# Notebook: a two-helix face against a MoaD/ThiS family protein

The target is a MoaD/ThiS family protein from Thermodesulfobacteriota; proteins of this family are small sulfur carriers with a ubiquitin-like fold. The binder is a 78-residue minibinder. Every structure here is modelled, and every gain or loss in binding is a computed estimate that no experiment has tested.

Target sequence: MAVTVAFHGFPEVRRAAGTTAFRLEPDPPTLGALLEALRERGVPVGERLLSPEGHIQDTVQVIRNGEEWLARDRPDTPLRPGDEITFLFMMAGG

Starting design: SRSKALKILIKASSLAYESGAYEQWLEFSAIIFEFKEKGSVKEKKILKALEKAKDFFKEMGQEESLKEVEELIEELRQ

In silico complex, binder last:
Amino acid sequence: MAVTVAFHGFPEVRRAAGTTAFRLEPDPPTLGALLEALRERGVPVGERLLSPEGHIQDTVQVIRNGEEWLARDRPDTPLRPGDEITFLFMMAGG
Amino acid sequence: SRSKALKILIKASSLAYESGAYEQWLEFSAIIFEFKEKGSVKEKKILKALEKAKDFFKEMGQEESLKEVEELIEELRQ
């Protein structure tokens, strides 16, 4: 149940881990569990990704397989084997 | 090919932000938002955006991304 995560616009991740792409096995296979797997891996999922309340910041786009935006506030969103999830830091457009 | 275009634009946006090229970052961000808001972007507009990404990758010496974007532009123009 492997999922790939890619960080774009998070230089702190490259600095800390030497890479911005990670292969993870969230259990259950959901967006929320993916975030927990990143934390357990020691990836710096700090305030630029997550608010103090644990919500994905509105400056972050969550994109599945380069084509589908996932809702930031749905941690129960199911993931599929082989999914590629991108966290993109972007200027908030509105 | 839309997925490939979006992935390239994401790389360009990320590089622009991380290198302090904030004008380009805003430009690439705006194009990425069009993919989100409209669900699709016209091929002509995609090509124009990819040409901007190509010029930026060349300026920044990003050889692998440059080759990737050149290949996609060629594919879309045939």

In the starting model, two binder helices lie against the target. On helix 1, Leu6 rests on the target's Trp69, Lys7 on Gly66, and Ile10 on His8 and Leu88. Further along, Ser14 touches His8 and hydrogen-bonds to the backbone of Gly9, Tyr17 covers Gly9 and Phe89, and Glu18 hydrogen-bonds to the Gly9 backbone while touching Pro11. On helix 2, Trp25 and Leu26 meet the target's Met91, with Trp25 also on Phe89 and Met90. Ser29 and Phe33 touch Met90, Ile32 sits among Trp69, Leu88 and Met90, Phe35 leans on Trp69, and Lys36 hydrogen-bonds to Gln61 beside Trp69.

Each round starts from the incumbent, the best design so far. A substitution is carried forward only if it takes that place.

## 1. Serine 14 to asparagine, isoleucine 32 to phenylalanine

Ser14, on helix 1, touches the target's His8 and hydrogen-bonds to the Gly9 backbone. Ile32, on helix 2, fills a greasy spot between Trp69, Leu88 and Met90. Both side chains grow in this round.

The pair is much less likely to bind, by the model, and the starting design remains the incumbent. No trustworthy pose emerges, so there are no new contacts to read. Extra bulk at a close-fitting interface may be to blame, but the round cannot say at which position.

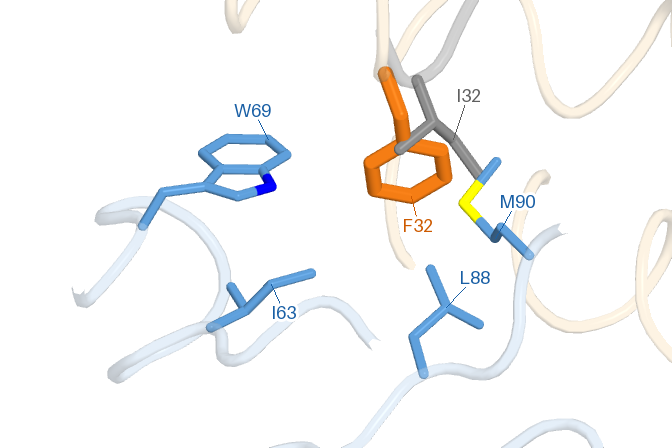
Isoleucine 32 to phenylalanine, old side chain gray and new one orange, with the target's Ile63, Trp69, Leu88 and Met90 in blue. Each close-up shows one of several predicted models, with close polar atoms joined by dashes; the description keeps to bonds found in a majority of the models.

## 2. Serine 3 to lysine, leucine 6 to tyrosine

Near the start of helix 1, Ser3 only grazes the target's Asn65 and Gly66. Leu6, one turn on, lies against Trp69. The first substitution adds a long, charged chain, the second a larger ring with a hydroxyl.

Predicted binding is greatly reduced, and the incumbent stays. The model again commits to no pose. Tyrosine may be too large or too polar for leucine's place, though lysine 3 could equally be responsible.

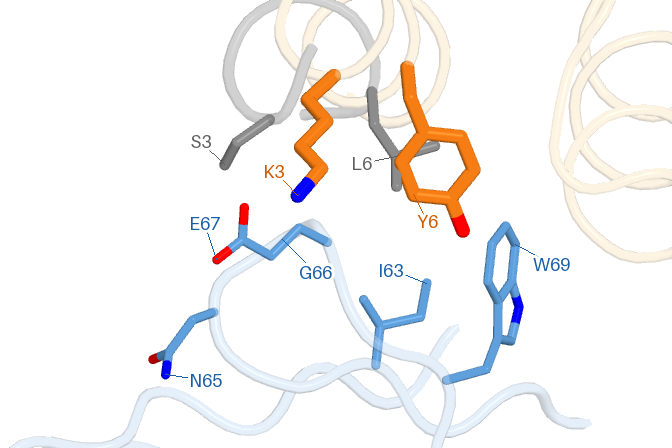
Serine 3 to lysine and leucine 6 to tyrosine, near the target's Ile63, Asn65, Gly66, Glu67 and Trp69.

## 3. Leucine 6 to glutamate

Here Leu6 changes alone. Its contact with the target's Trp69 is purely hydrophobic, and glutamate puts a negative charge in its place.

The variant scores far below the incumbent, which is kept. No reliable pose is left to inspect. The likely reason is that a charged carboxylate makes a poor substitute for a greasy side chain against tryptophan, and the target's acidic Glu67 and Glu68 are nearby in sequence.

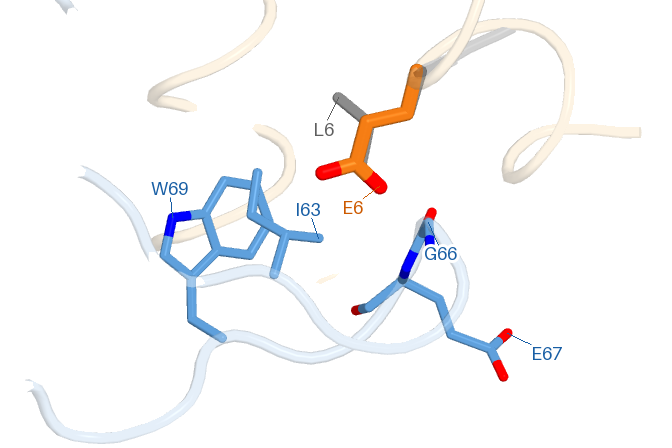
Leucine 6 to glutamate, laid onto the earlier design's pose, with the target's Ile63, Gly66, Glu67 and Trp69.

## 4. Glutamate 18 to tyrosine

Glu18 sits towards the end of helix 1, where its side chain hydrogen-bonds to the backbone of the target's Gly9 and touches Pro11. Tyrosine is bulkier, aromatic and uncharged.

This one underperforms the incumbent in silico, so glutamate stays. Yet the contacts look richer: Tyr18 hydrogen-bonds to the backbone of Gly9 and Phe10 and also reaches Pro11 and Arg14, while the binder's Tyr17 gains a hydrogen bond to Arg48. The contact list does not explain the loss; the missing negative charge is one possibility.

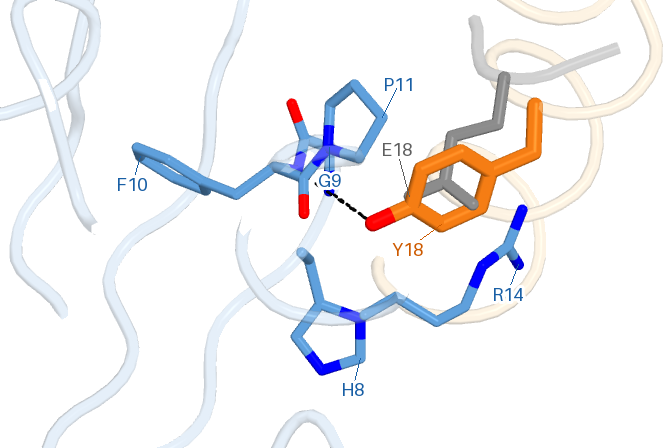
Glutamate 18 to tyrosine, beside the target's His8, Gly9, Phe10, Pro11 and Arg14.

## 5. Phenylalanine 33 to tyrosine

Phe33, on helix 2, rests on the target's Met90 and Gly93. Tyrosine keeps the ring and adds a hydroxyl.

Predicted binding is essentially unchanged, and the incumbent is retained. Tyr33 still covers Met90 and now hydrogen-bonds to the Met91 backbone, but it leaves Gly93, and the binder's Ser29 loses its touch on Met90. The gain and the losses may simply offset each other.

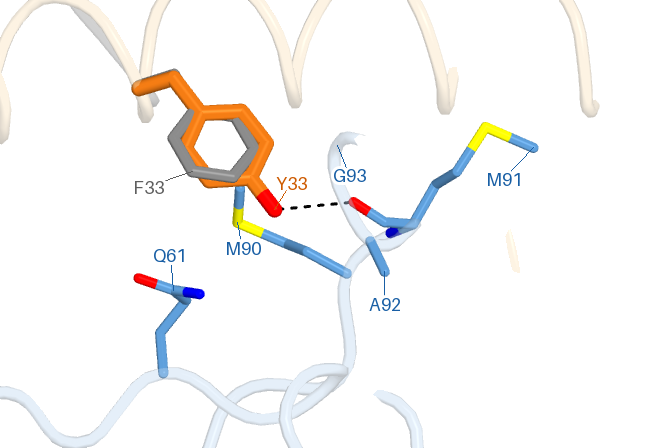
Phenylalanine 33 to tyrosine, with the target's Gln61, Met90, Met91, Ala92 and Gly93.

## 6. Phenylalanine 33 to threonine

The same position now loses its ring altogether. Phe33's contacts with the target's Met90 and Gly93 are set against a small, partly polar side chain.

By the score, threonine is neither superior nor inferior to any meaningful degree, and Phe33 remains in the incumbent. Thr33 does little more than graze Met90. That so much contact can go at so little predicted cost suggests the ring contributes little here.

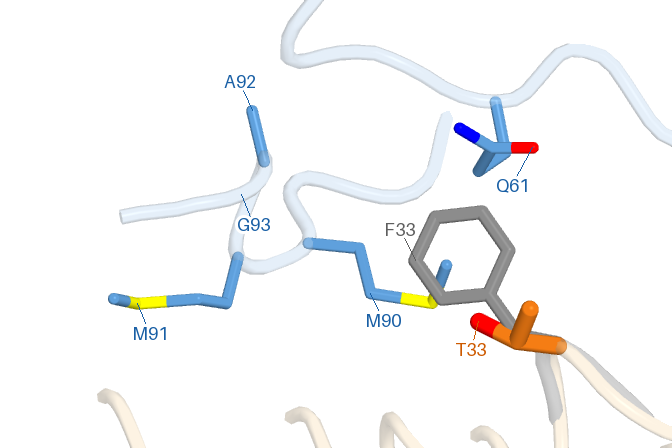
Phenylalanine 33 to threonine, with the target's Gln61, Met90, Met91, Ala92 and Gly93.

## 7. Phenylalanine 35 to methionine

Phe35, also on helix 2, lies against the target's Trp69, a residue it shares with the binder's Leu6, Ile32 and Lys36. Methionine is hydrophobic too, but flexible and without a ring.

The two designs score about level, so the incumbent does not change. Met35 makes only slight contact with Trp69. The neighbours that still cover the tryptophan may make up for the difference.

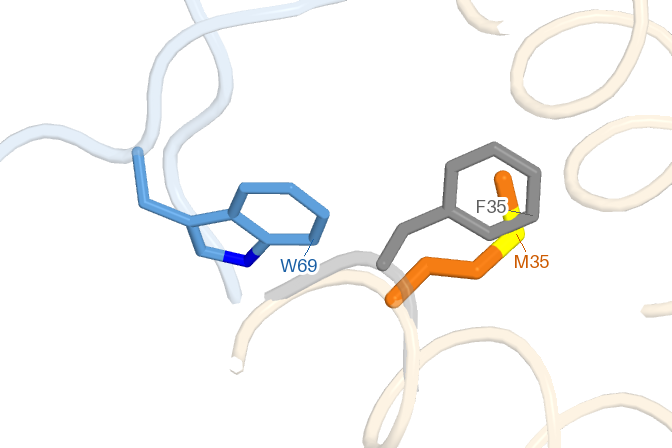
Phenylalanine 35 to methionine, beside the target's Trp69.

## 8. Serine 14 to asparagine

The first substitution of round 1 returns, this time alone. Ser14 still touches the target's His8 and hydrogen-bonds to the Gly9 backbone; asparagine is also polar, but larger.

It is far less likely to bind, by the model, and Ser14 stays. Once more there is no dependable pose. Asparagine 14 is therefore enough by itself to produce a collapse like that of round 1, which leaves the effect of phenylalanine 32 unknown. Since polarity is kept, size is the likelier problem.

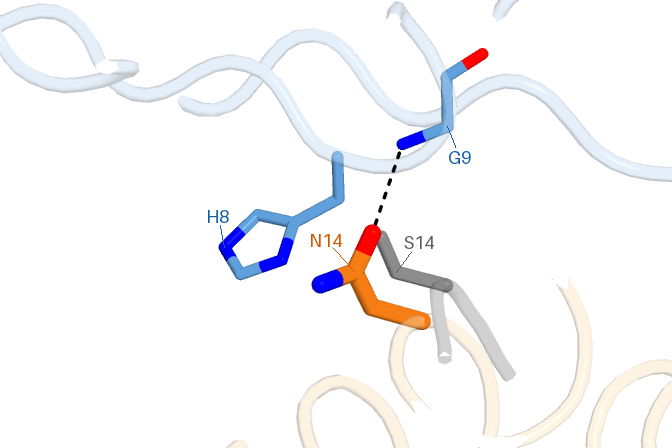
Serine 14 to asparagine, next to the target's His8 and Gly9.

## 9. Serine 14 to glycine

Now the side chain at position 14 is removed rather than enlarged. That gives up serine's hydrogen bond to the Gly9 backbone, and glycine also tends to loosen a helix.

The variant outperforms the incumbent in silico and replaces it. Gly14 just brushes the target's His8, Gly9 and Leu88, while the binder's Ile10 gains Ile63 and Lys11 gains His8. A plausible reading is that space is short at this point, and that giving it up lets neighbouring side chains make better contact.

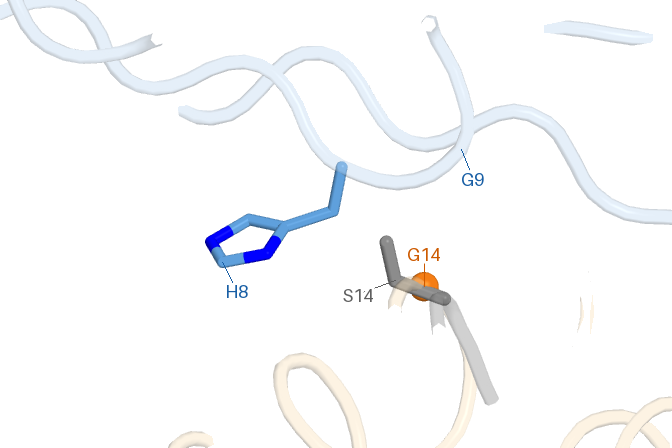
Serine 14 to glycine, next to the target's His8 and Gly9.

## 10. Isoleucine 10 to leucine, tyrosine 17 to alanine

Both positions are on helix 1 of the new incumbent. Ile10 touches the target's His8, Ile63 and Leu88; Tyr17 covers Gly9 and Phe89. Leucine merely moves a branch of the side chain, whereas alanine removes a whole ring.

Predicted binding drops sharply, and the incumbent holds. Leu10 keeps Ile63 and picks up Thr86 but loses His8 and Leu88, and Ala17 is left with faint contact. A new salt bridge from the binder's Glu18 to Arg14 does not rescue the score. Loss of the aromatic surface probably matters, but the two substitutions are not separated.

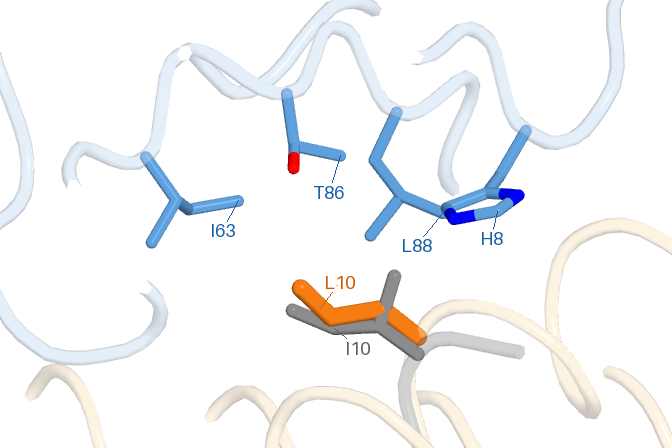
Isoleucine 10 to leucine, among the target's His8, Ile63, Thr86 and Leu88.

## 11. Tryptophan 25 to phenylalanine, phenylalanine 33 to tyrosine

Trp25, at the start of helix 2, spreads over the target's Phe89, Met90 and Met91. Phe33 currently touches Met90. One ring shrinks and the other gains a hydroxyl.

The double variant is inferior by the score and is not carried forward. Phe25 keeps all three of tryptophan's partners, but Tyr33 shifts to Gly94, Leu26 loses Met91, and Lys7 loses its salt bridge with Glu84. Tyrosine 33 alone made no real difference in the earlier background, so the smaller ring at 25 is a suspect, not a proven cause.

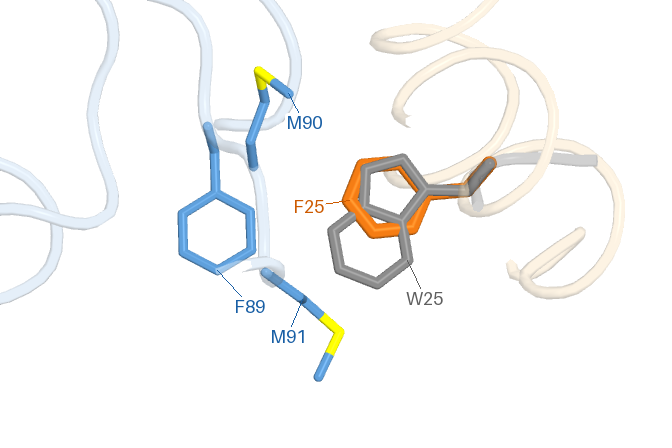
Tryptophan 25 to phenylalanine, with the target's Phe89, Met90 and Met91.

## 12. Lysine 7 to isoleucine, glutamate 18 to aspartate

Lys7 lies on the target's Gly66 and forms a salt bridge with Glu84. Glu18 hydrogen-bonds to the Gly9 backbone and touches Pro11. Isoleucine drops the charge; aspartate keeps it on a shorter chain.

The score barely moves, and the incumbent remains. Ile7 still covers Gly66 without the salt bridge, and Asp18 keeps only Pro11. Elsewhere, Ser3 gains a hydrogen bond to the Gly66 backbone and Tyr17 reaches Pro11, while Leu6 loses Gly66 and Lys11 loses His8. These small trades may cancel out.

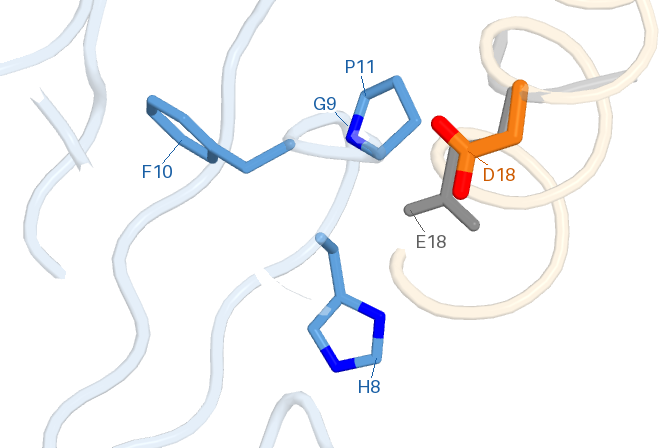
Glutamate 18 to aspartate, beside the target's His8, Gly9, Phe10 and Pro11.

## 13. Alanine 5 to proline, phenylalanine 33 to leucine

Ala5, near the start of helix 1, has no lasting contact with the target. Phe33 rests on the target's Met90. Proline stiffens the backbone, and leucine is a smaller hydrophobic side chain without a ring.

The pair scores above the incumbent and takes its place. Pro5 still makes no steady contact, and Leu33 covers Met90 just as phenylalanine did. The contacts do not account for the improvement, and the credit cannot be divided between the two.

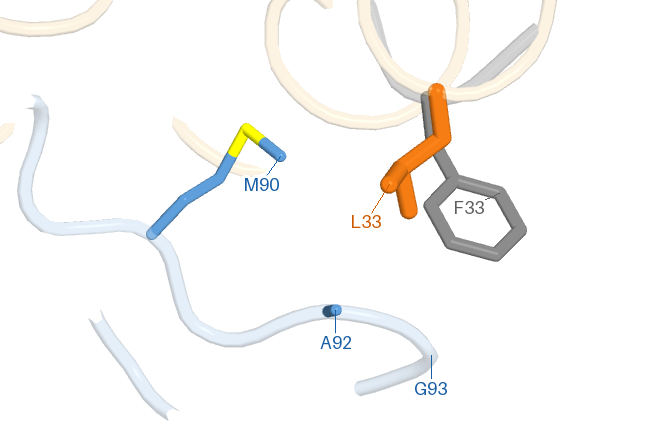
Phenylalanine 33 to leucine, with the target's Met90, Ala92 and Gly93.

## 14. Lysine 7 to glutamate, isoleucine 10 to leucine

Lys7 pairs with the target's Glu84 and covers Gly66; Ile10 touches His8, Ile63 and Leu88. The first substitution reverses a charge, and the second repeats a change from round 10.

It is less likely to bind, by the model, and the incumbent stays. Glu7 now sits near Glu84, negative beside negative, and Leu10 again trades His8 and Leu88 for Thr86. The binder's Lys4 gains a salt bridge with Glu67 and a hydrogen bond to the Asn65 backbone, and Tyr17 gains one to Arg48, without making up the deficit. Charge repulsion is a reasonable partial explanation.

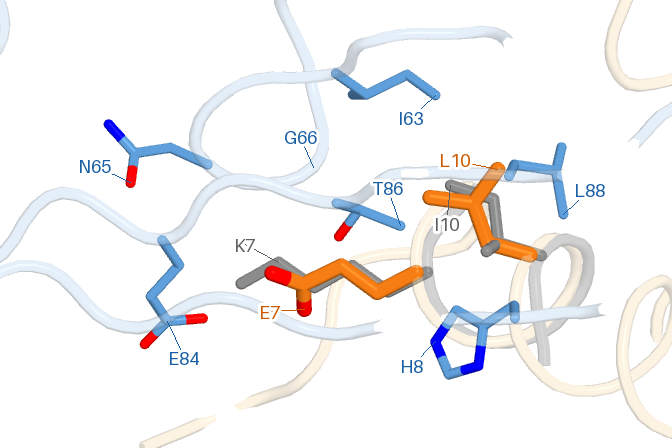
Lysine 7 to glutamate and isoleucine 10 to leucine, with the target's His8, Ile63, Asn65, Gly66, Glu84, Thr86 and Leu88.

## 15. Lysine 7 to glutamate, lysine 36 to asparagine

Glutamate 7 comes back with a different partner. Lys36, on helix 2, hydrogen-bonds to the target's Gln61 and lies along Trp69; asparagine is shorter and uncharged.

Predicted binding falls a long way, and both lysines are kept. The model offers no pose worth reading. Repulsion from Glu84 and lost reach at position 36 could each contribute, but their shares are unknown.

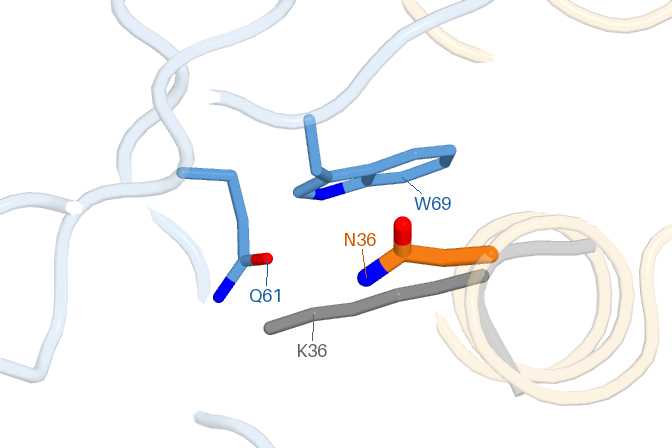
Lysine 36 to asparagine, laid onto the earlier design's pose, with the target's Gln61 and Trp69.

## 16. Arginine 2 to asparagine, glycine 14 to histidine

Arg2 brushes the target's Glu67 with a positive charge, which asparagine lacks. Gly14 passes close to His8, Gly9 and Leu88, and histidine places a ring there.

The variant scores far below the incumbent, which is unchanged. No convincing pose comes back. Histidine's bulk at position 14 is the more likely cause, in keeping with asparagine's failure there, although asparagine 2 is not cleared.

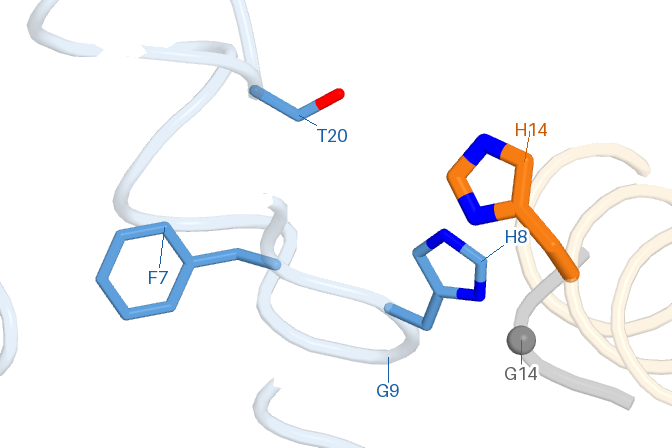
Glycine 14 to histidine, near the target's Phe7, His8, Gly9 and Thr20.

## 17. Serine 3 to alanine, phenylalanine 35 to serine

Ser3 grazes the target's Gly66 and Glu67, and Phe35 lies on Trp69. Both side chains become smaller, and position 35 turns polar.

There is no real change in predicted binding, so the incumbent carries on. Ala3 sits on Glu67, Ser1 gains a hydrogen bond to that same glutamate, and Ser35 has no steady contact at all. As with methionine in round 7, the phenylalanine seems dispensable, perhaps because other residues cover Trp69.

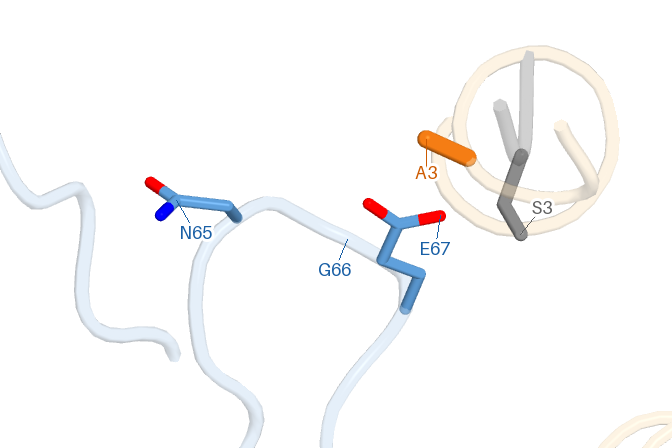
Serine 3 to alanine, beside the target's Asn65, Gly66 and Glu67.

## 18. Tryptophan 25 to glutamate, leucine 26 to lysine

Trp25 covers the target's Phe89, Met90 and Met91, while Leu26 has no steady contact in the incumbent. Two hydrophobic side chains give way to charged ones.

The pair is superior by the score and becomes the incumbent. Glu25 hydrogen-bonds to the Met91 backbone and still touches that residue; Lys26 makes no lasting contact. Tyr17 and Tyr22 both move onto Met91, whereas Ser29 and Ile32 lose Met90, and Lys36 lies near the like-charged Arg72. The new hydrogen bond may help offset the lost tryptophan surface, but the two substitutions were not tried apart.

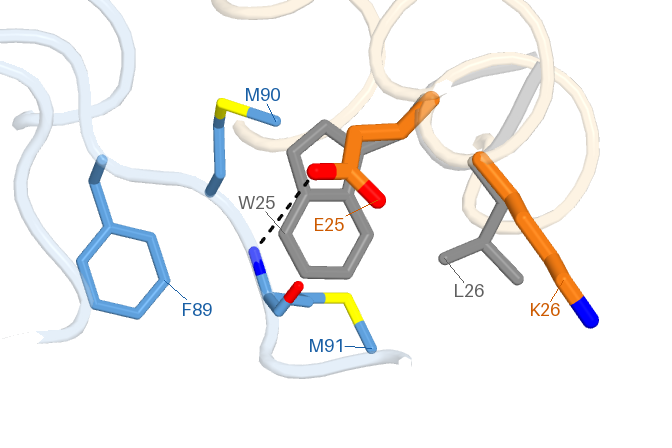
Tryptophan 25 to glutamate and leucine 26 to lysine, with the target's Phe89, Met90 and Met91.

## The final design

The last incumbent is the best design overall. It carries proline 5, glycine 14, glutamate 25, lysine 26 and leucine 33, and it is predicted to bind far better than the starting design, in a pose the model holds with confidence.

Final design: SRSKPLKILIKASGLAYESGAYEQEKEFSAIILEFKEKGSVKEKKILKALEKAKDFFKEMGQEESLKEVEELIEELRQ

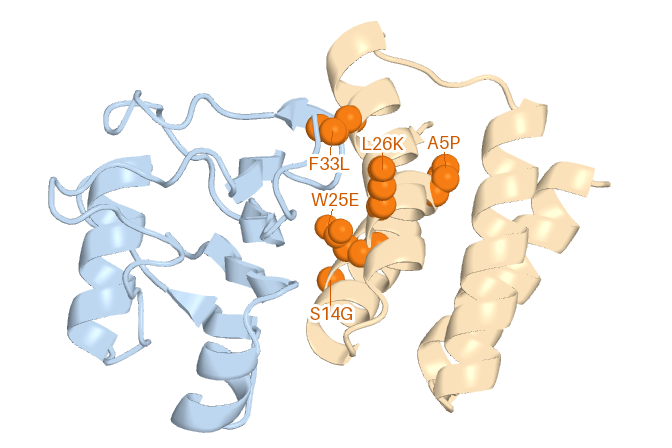
The whole final complex, target pale blue and binder pale orange, with the side chains that differ from the start as orange spheres.

## What this target wants from a binder

The predictions favor a helix 1 that is greasy where it meets the target's Trp69 and strands, and very slim where it passes His8 and Gly9. Position 6 wants leucine: glutamate alone fails there, and tyrosine fails in company. Position 14 wants almost nothing, with glycine above serine and both larger residues followed by collapse. Isoleucine suits position 10 and tyrosine position 17, though their replacements were only tried in combinations.

Charge matters at the edges. Facing the target's Glu84, position 7 is best kept free of negative charge; lysine suits it, and isoleucine was tolerated alongside another change. An acidic residue is favored at 18, near Gly9 and Pro11. Lysine 36, beside Gln61 and Trp69, is worth keeping, with the caution that its only replacement came together with glutamate 7.

Helix 2 is more forgiving. Position 33 accepts several side chains over Met90, and position 35 can lose its ring at little predicted cost. At position 25, glutamate near the Met91 backbone appears in the best design, but shares its credit with lysine 26. The broader lesson is that more contact did not reliably mean a better prediction: fit in the tight places and compatible charge tracked the outcomes more closely.